# Editing a nanobody against a DUF3471 protein from Brevibacillus choshinensis

The surface this nanobody covered on its target, a DUF3471 domain-containing protein from Brevibacillus choshinensis, was largely hydrophobic. Strands supplied tyrosine, phenylalanine and leucine side chains, while loops added more nonpolar surface and polar groups, including an asparagine and a glutamate. Every structure and every statement about binding here came from computation rather than experiment.

Target sequence: MSVTGVYEHQCYGTITISYIDGQLSMRYNGLVFVLKPMADSRFLATLDESYTLQFPISFQTNHEGMIVSLSAPFEPGEGAKPLVFTRKEMNSLPKWSDGHDG

Starting nanobody: QVQLVESGGGLVQAGDSLTLSCAASGRTSSIKLMGWFRQHPGKEREFVASIRSSDGSTYYADSVKGRFTISRDDVKNMVYLQMNSLKPEDTAVYYCAAALILLPYSKASSYLYWGQGTQVTVSS

Folding the sequences together gives this model.
């Protein structure tokens, strides 16, 4: 089950998940985060230059087991629910290819 | 790639007012949240106030609510902290901070860029 792709939110922009040099990575707002699995099926996003900026993300599947969205804690209010970025359909890419931001 | 420069600190009497300024330069269009933290001698930085770039929403620490006001000037890329009814307990180094990712506003770890700090001293 591949998590790579483009995930969009109307107000908060675009997250791109891809492999960079074999490492699962997240690109958002000009920053690149390394993604590593957590014990509870989430991924920890870490800015690879500092380790001081970290947060968990999670992916959601539909009834058929397909990845359809990504949740991130990008709402600064206390007690706020995670934001949900919806996976964008990739109609123009090669049938086996994952998108790579570059 | 974002630089922040604070100004306006100084020595004041209890009960006085003071305005701090923070000038942002560089990738300012990427900033999602601007904030003020302060550091008392021998302690960790603590949250004071922040303002959201997208809609101007403001957030305050309980200890400053009603006395401090954060505001911004988008044309000048400036953020201000108006501090009224100052108390000796407000004595600290005040830091401006900027976040490119909307994470919890009260955590210093949410903010990627920091200014050099400006000293505020409130005499009893």
């Amino acid at each position: 089950m591949s998590v790579t792709g483009v995930y969009e939110h109307q107000c908060y922009g675009t997250i791109t998940i891809s492999y960079i040099d074999g490492q699962l990575s997240m690109r958002y707002n000009g920053l690149v985060f390394v993604l590593k699995p957590m014990a509870d099926s989430r991924f920890l996003a870490t800015l690879d230059e500092s380790y001081t900026l970290q947060f968990p993300i999670s992916f959601q599947t539909n009834h058929e087991g397909m990845i359809v969205s990504l949740s991130a804690p990008f709402e600064p209010g206390e007690g706020a629910k995670p934001l949900v970025f919806t996976r964008k359909e990739m109609n123009s890419l090669p049938k086996w290819s994952d998108g790579h931001d570059g | 790639q974002v630089q922040l420069v604070e100004s306006g600190g100084g020595l004041v009497q209890a009960g006085d007012s003071l305005t701090l300024s923070c000038a942002a330069s560089g990738r300012t269009s990427s900033i999602k949240l601007m904030g003020w933290f302060r550091q008392h001698p021998g302690k960790e930085r603590e949250f004071v106030a922040s303002i959201r770039s997208s809609d101007g929403s403001t957030y305050y620490a309980d200890s400053v609510k009603g006395r401090f006001t954060i505001s911004r000037d988008d044309v000048k890329n400036m953020v201000y902290l108006q501090m009224n009814s100052l108390k000796p307990e407000d004595t600290a180094v005040y830091y401006c901070a900027a976040a490119l990712i909307l994470l919890p506003y009260s955590k210093a770890s949410s903010y990627l860029y920091w200014g050099q700090g400006t000293q505020v001293t409130v005499s009893s």

Numbering runs sequentially along each chain, without an antibody scheme. In the starting model, the binder's CDR3 covered the hydrophobic patch with Leu100, Ile101, Leu102, Leu103, Tyr105 and Leu112. Ser30 in CDR1 hydrogen-bonded to target Asn29, and Arg52 in CDR2 engaged target Tyr12 and Glu75. Each mutant was made from, and compared with, the parent sequence, meaning the best binder design up to that point.

## Leu100Phe and Leu112Pro

In CDR3, Leu100 lay against target Leu31, its backbone hydrogen-bonded to Asn29, while Leu112 touched target Leu31 and Leu47. In silico, the pair of edits was expected to lower affinity sharply. No reliable binding geometry emerged. The larger ring or proline's backbone restriction may have disturbed the loop, but their effects could not be separated.

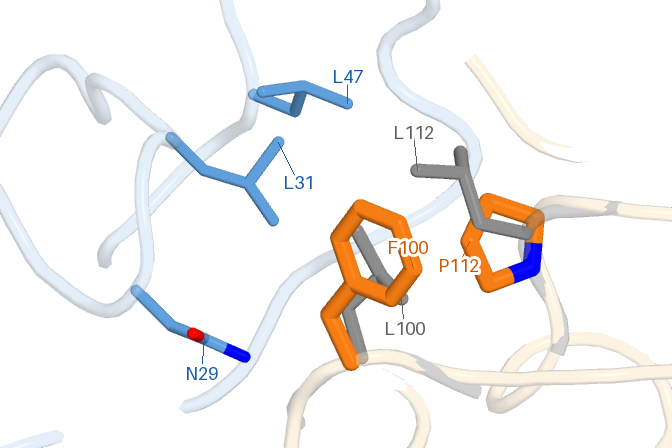
Leu100Phe and Leu112Pro laid onto the parent's pose, with old side chains gray, new ones orange, and target Asn29, Leu31 and Leu47 blue. The close-ups each come from a single predicted structure, whose polar contacts are dashed; only those that persist from model to model count as bonds in the text.

## Leu33Ile

Leu33 in CDR1 only grazed target Pro76. The Leu33Ile mutant looked like neither a better nor a worse predicted binder than the parent sequence, which stayed in place. Isoleucine made no lasting contact, so there was probably little to lose by reshaping this marginal side chain.

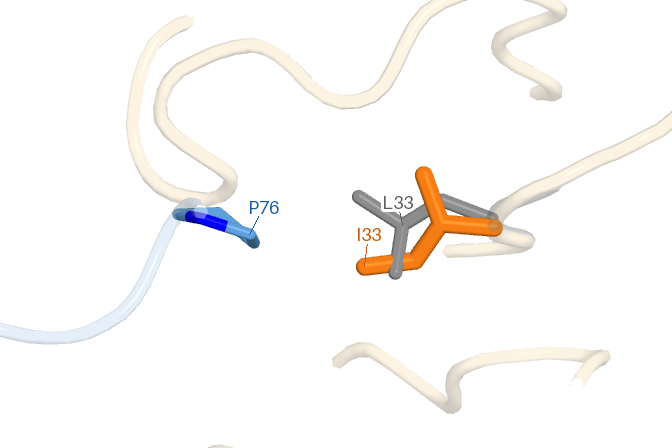
Leu33Ile beside target Pro76.

## Ser30Gln and Leu102Gly

Ser30 in CDR1 bonded to target Asn29 through its backbone. Leu102 in CDR3 rested on target Tyr12, Phe74 and Pro76 and shared a backbone hydrogen bond with Glu75. The call for this pair: predicted binding was up, and the mutant became the parent sequence.

Gln30 kept its bond and added one to the backbone of target Asn29, plausibly through its longer reach. Gly102 retained the backbone bond but gave up the packing, while binder Leu33 settled against target Pro76. Neither edit could be credited alone.

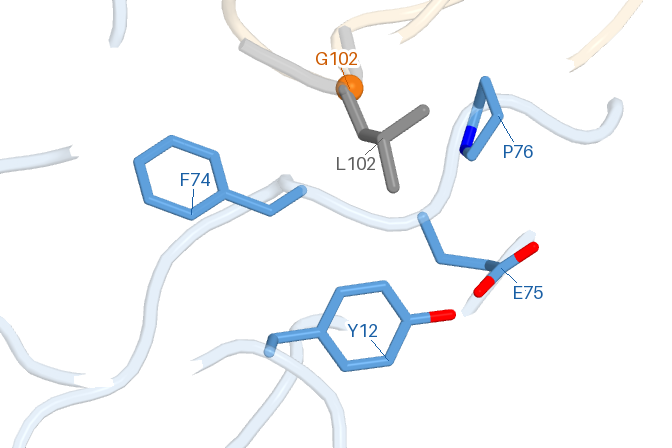
Leu102Gly with target Tyr12, Phe74, Glu75 and Pro76.

## Tyr111His

Tyr111 in CDR3 had no persistent contact with the target. In silico, Tyr111His was predicted to lower affinity greatly, and it was not kept. The binder could no longer be placed reliably. The contacts did not explain this, though an effect on loop shape in this particular sequence was possible.

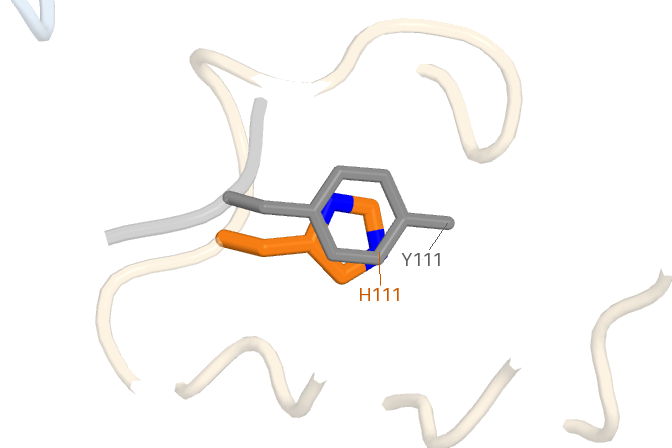
Tyr111His, with no target residue near enough to be drawn.

## Lys32Trp and Gly102Tyr

Lys32 in CDR1 brushed target Tyr28 and Asn29, and Gly102 in CDR3 held the backbone bond to target Glu75. This mutant looked like a far worse binder than the parent sequence in the model, with no dependable complex. Two large rings may have crowded the interface, though either could have been responsible.

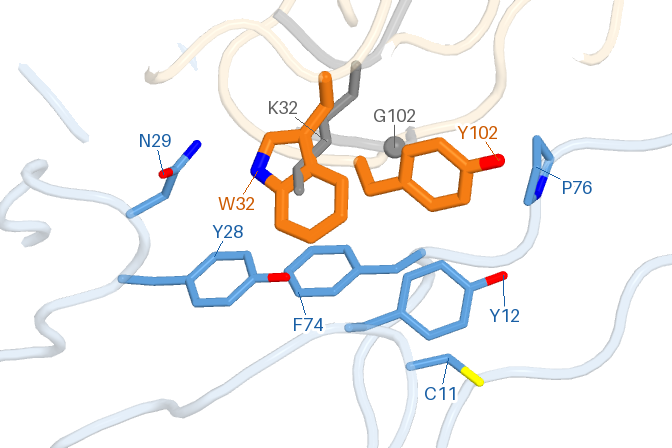
Lys32Trp and Gly102Tyr among target Tyr12, Tyr28, Asn29, Phe74 and Pro76.

## Ile101Ala, Pro104Ala and Leu112Ile

Within CDR3, Ile101 nestled among target Tyr28, Leu31, Phe33 and Phe74, Pro104 skimmed target Pro76, and Leu112 met target Leu31 and Leu47. The call for the trio: computed binding was far down. The model found no convincing placement. Removing most of isoleucine's bulk from an aromatic cluster was the likeliest cause, although it was not isolated.

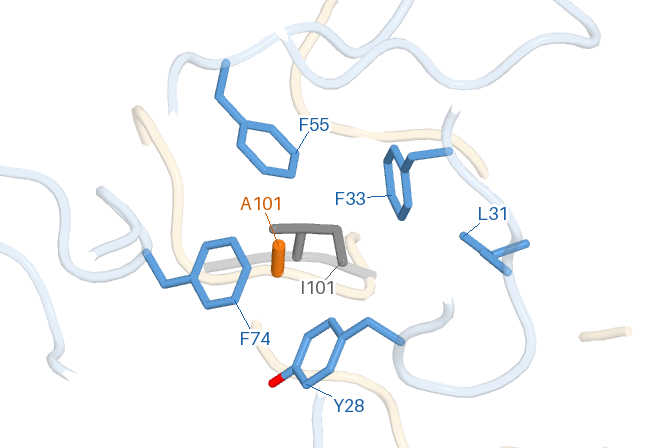
Ile101Ala with target Tyr28, Leu31, Phe33, Phe55 and Phe74.

## Leu33Ala

In this parent sequence, Leu33 of CDR1 leaned on target Pro76. In silico, Leu33Ala was expected to lower affinity, and it was dropped. Alanine made no stable contact, and binder Tyr105 lost its backbone bond to target Pro76 and its packing against Gly77 and Glu78. Since isoleucine had been tolerated earlier, bulk here may have helped support CDR3.

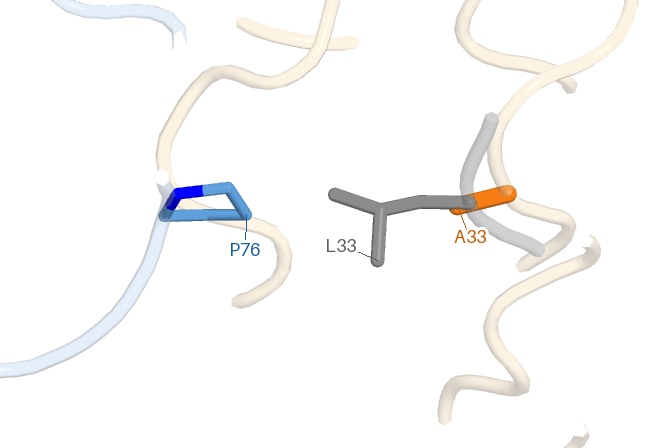
Leu33Ala beside target Pro76.

## Leu100Pro, Gly102Leu and Tyr111His

In CDR3, Leu100 contacted target Asn29 and Leu31, Gly102 bonded to the backbone of target Glu75, and Tyr111 had no regular partner. The triple mutant looked like a better predicted binder and became the parent sequence.

Pro100 kept the old contacts and added target Leu53. The restored Leu102 covered target Tyr12, Phe74 and Pro76 without the Glu75 bond, and His111 lightly touched target Thr52 and Leu53. Binder Ile101 traded target Leu31 for Leu53 and Phe55, and binder Ser109 gained a backbone bond with Leu53. Meanwhile, target Pro76 lost its packing with binder Leu33 and its bond to Tyr105.

The loop seemed to have shifted toward target Leu53, perhaps shaped by proline. Tyr111His had fared very badly alone, so its effect apparently depended on the accompanying edits.

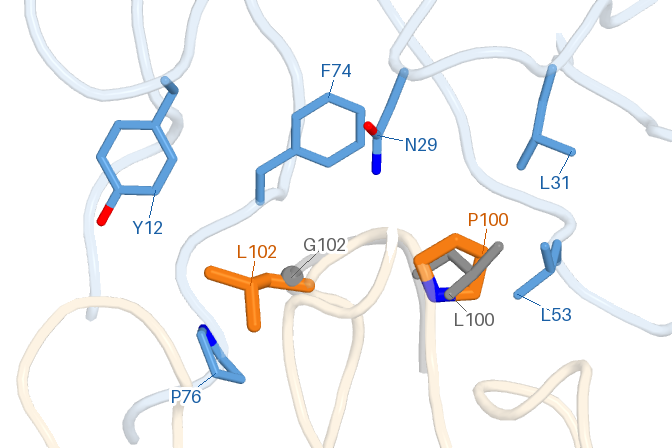
Leu100Pro and Gly102Leu with target Tyr12, Asn29, Leu31, Leu53, Phe74 and Pro76.

## Arg52Glu, Pro104Ala and Ser109Arg

Arg52 in CDR2 formed a salt bridge with target Glu75. In CDR3, Pro104 grazed target Pro76 and Ser109 paired with the backbone of target Leu53. The call for these edits: predicted binding was steeply down, with no trustworthy complex. Glutamate would probably repel Glu75, and arginine might not fit at position 109, but no cause was isolated.

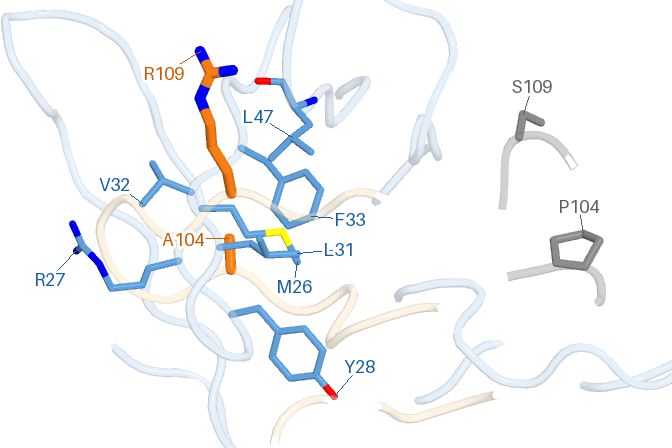
Ser109Arg and Pro104Ala laid onto the parent's pose, with target residues including Tyr28, Leu31, Phe33 and Leu47.

## Leu102Trp and Leu112Tyr

Of these CDR3 leucines, Leu102 covered target Tyr12, Phe74 and Pro76, and Leu112 lay on target Leu47 and Leu53. In silico, the edits were predicted to cut affinity severely.

Both rings kept those partners, and Tyr112 even added a hydrogen bond to target Asp48. However, the binder lost the Arg52 salt bridge and the Ser109 backbone bond. The extra bulk may have displaced it enough to break these polar links.

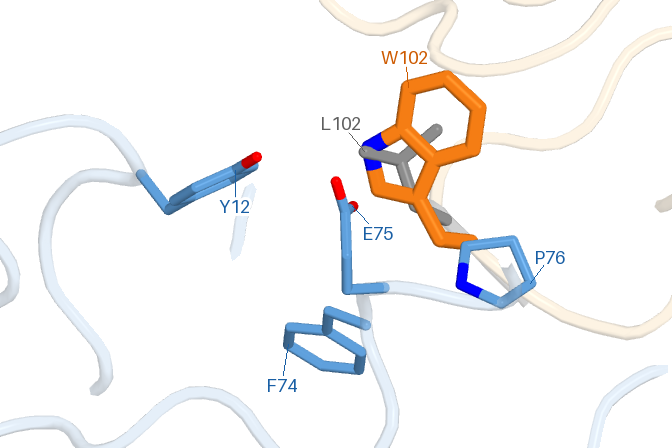
Leu102Trp with target Tyr12, Phe74, Glu75 and Pro76.

## Pro100Ser and Leu112Tyr

In CDR3, Pro100 bonded to target Asn29 and touched Leu31 and Leu53, while Leu112 met target Leu47 and Leu53. The mutant looked like a much worse predicted binder than the parent sequence, and its placement was uncertain. Serine lacks proline's rigidity and nonpolar ring, but Leu112Tyr, shared with the previous mutant, was also a suspect.

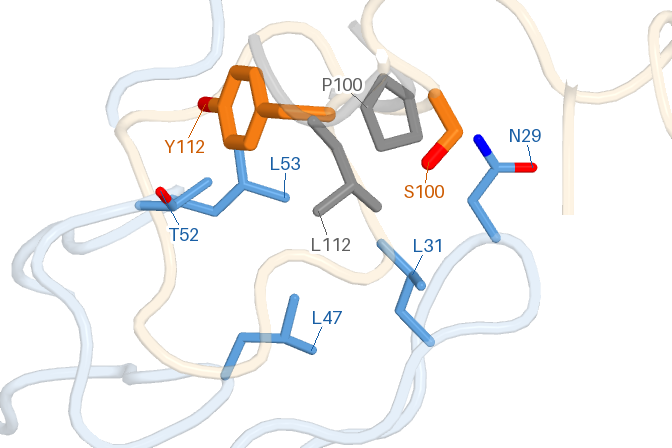
Pro100Ser and Leu112Tyr laid onto the parent's pose, with target Asn29, Leu31, Leu47, Thr52 and Leu53.

## Pro104Ser

Pro104 in CDR3 made only glancing contact with target Pro76. The call for Pro104Ser: modelled binding was up, and the edit was carried forward into the parent sequence.

Serine touched Pro76 just as lightly, and binder Leu102 drew away from target Tyr12 and Phe74, so the contacts did not explain the gain. Freeing the backbone from proline's constraint may have eased the loop.

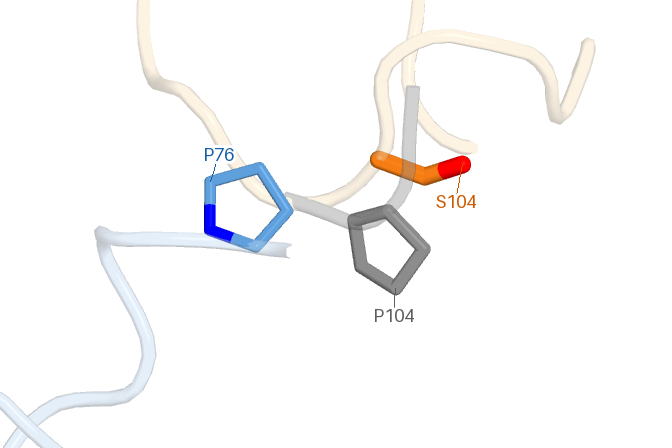
Pro104Ser beside target Pro76.

## Arg52Lys, Ile101Val and Tyr105Arg

Arg52 in CDR2 hydrogen-bonded to target Tyr12 and paired with Glu75. In CDR3, Ile101 sat among target Tyr28, Phe33, Phe55 and Phe74, and Tyr105 lay on target Pro76. In silico, these edits were expected to lower affinity.

Lys52 kept only the salt bridge, Val101 reached only target Tyr28 and Phe74, and Arg105 found no steady partner. Binder Leu103 also lost target Pro73, while binder Ser109 and Leu112 lost target Leu53. Even the conservative edits shed contacts, so several small losses probably added up.

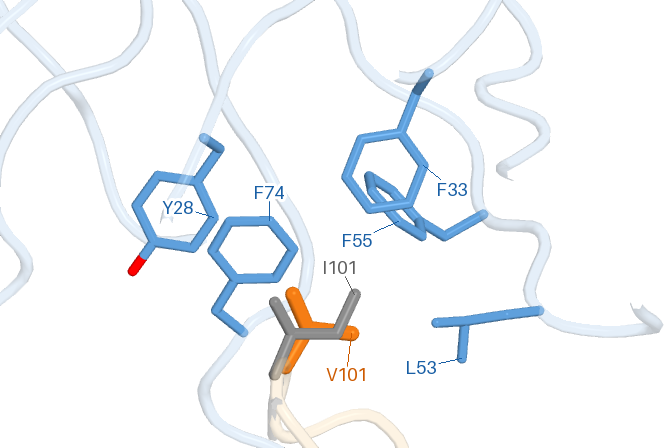
Ile101Val with target Tyr28, Phe33, Leu53, Phe55 and Phe74.

## Leu102Tyr, Leu103Val and Tyr105Ile

In CDR3, Leu102 and Tyr105 both rested on target Pro76, and Leu103 reached target Leu53, Phe55, Pro73 and Phe74. The mutant looked like a far weaker binder than the parent sequence in the prediction.

Tyr102 stayed on Pro76, but Ile105 hardly met it. Target Leu53 lost its contacts with binder positions 103, 109 and 112. The shorter valine and the missing ring at 105 could both have contributed.

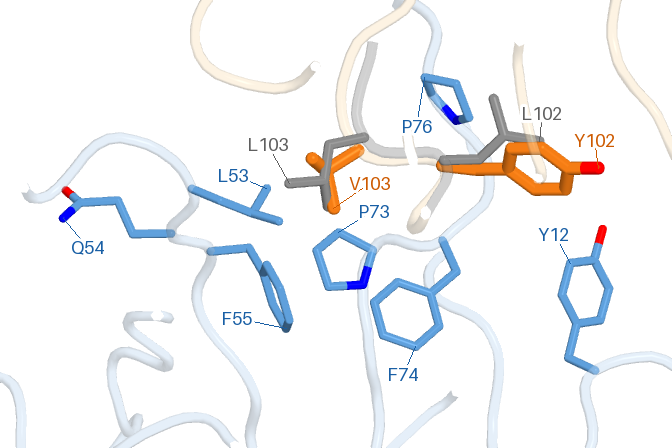
Leu103Val and Leu102Tyr with target Tyr12, Leu53, Phe55, Pro73, Phe74 and Pro76.

## Leu102Tyr, Tyr105Ile and Ser110Tyr

Leu102 and Tyr105 again started on target Pro76, while Ser110, also in CDR3, just brushed target Leu53. The call for this combination: predicted binding was down.

Tyr102 lay against target Glu75 and Pro76, and Ile105 had no consistent contact. Tyr110 pressed on target Leu53, but binder Pro100, Leu103 and Ser109 all lost their hold on that residue. The new ring may have displaced more useful interactions.

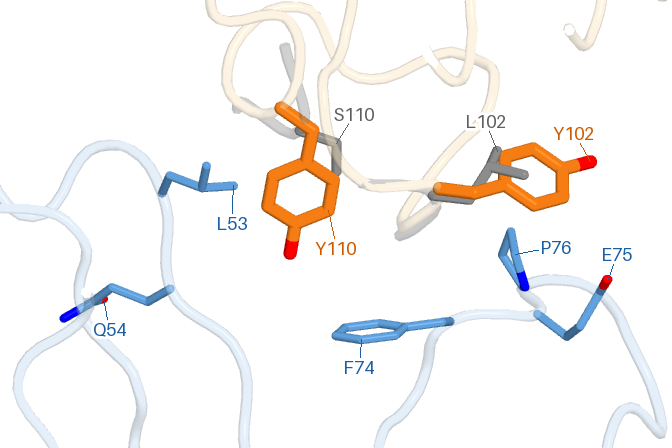
Leu102Tyr and Ser110Tyr with target Leu53, Gln54, Phe74, Glu75 and Pro76.

## Ile101Pro and Tyr105Phe

In CDR3, Ile101 contacted target Tyr28, Phe33, Phe55 and Phe74, and Tyr105 covered target Pro76. In silico, the pair was predicted to lower affinity drastically, leaving no credible bound structure. Phenylalanine preserves the ring, whereas proline changes both side chain and backbone, so Ile101Pro seemed the likelier cause.

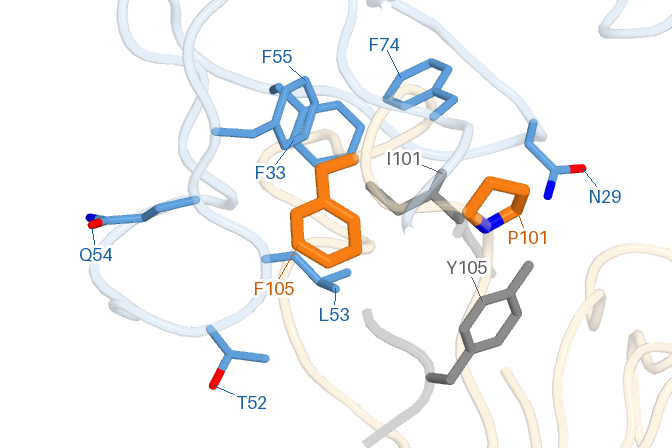
Ile101Pro and Tyr105Phe laid onto the parent's pose, with target residues including Asn29, Phe33, Leu53, Phe55 and Phe74.

## The design with Ser30Gln, Leu100Pro, Pro104Ser and Tyr111His

The best design overall was the Pro104Ser mutant, which carried these four differences from the start. It was predicted to bind far better than the starting nanobody, and its interface was modelled with confidence.

Final sequence: QVQLVESGGGLVQAGDSLTLSCAASGRTSQIKLMGWFRQHPGKEREFVASIRSSDGSTYYADSVKGRFTISRDDVKNMVYLQMNSLKPEDTAVYYCAAAPILLSYSKASSHLYWGQGTQVTVSS

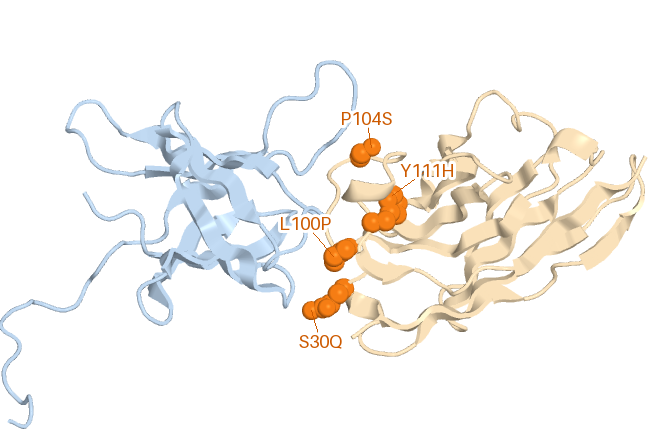
The whole final complex, with the target pale blue, the binder pale orange, and side chains that differ from the start as orange spheres.

## What this target wanted from a binder

The predictions favored medium-sized aliphatic side chains in CDR3: Ile101 against target Tyr28, Phe33, Phe55 and Phe74, Leu103 against target Leu53, Phe55, Pro73 and Phe74, and Pro100 and Leu112 over the target's leucines. Binder Leu102 and the Tyr105 ring covered target Pro76, although position 102 also tolerated glycine in one setting.

Around that core, they favored polar links from binder Gln30 to target Asn29, from Arg52 to target Tyr12 and Glu75, and from the Ser109 backbone to target Leu53. Serine was preferred to proline at binder position 104, the only gain traced to one edit.

They argued against alanine at binder position 33 and against His111 without its accompanying edits. On the weaker evidence of combined edits, they also disfavored shrinking Ile101 or Leu103, replacing Arg52, Tyr105 or Leu112, and putting large aromatics at 100, 102 or 110.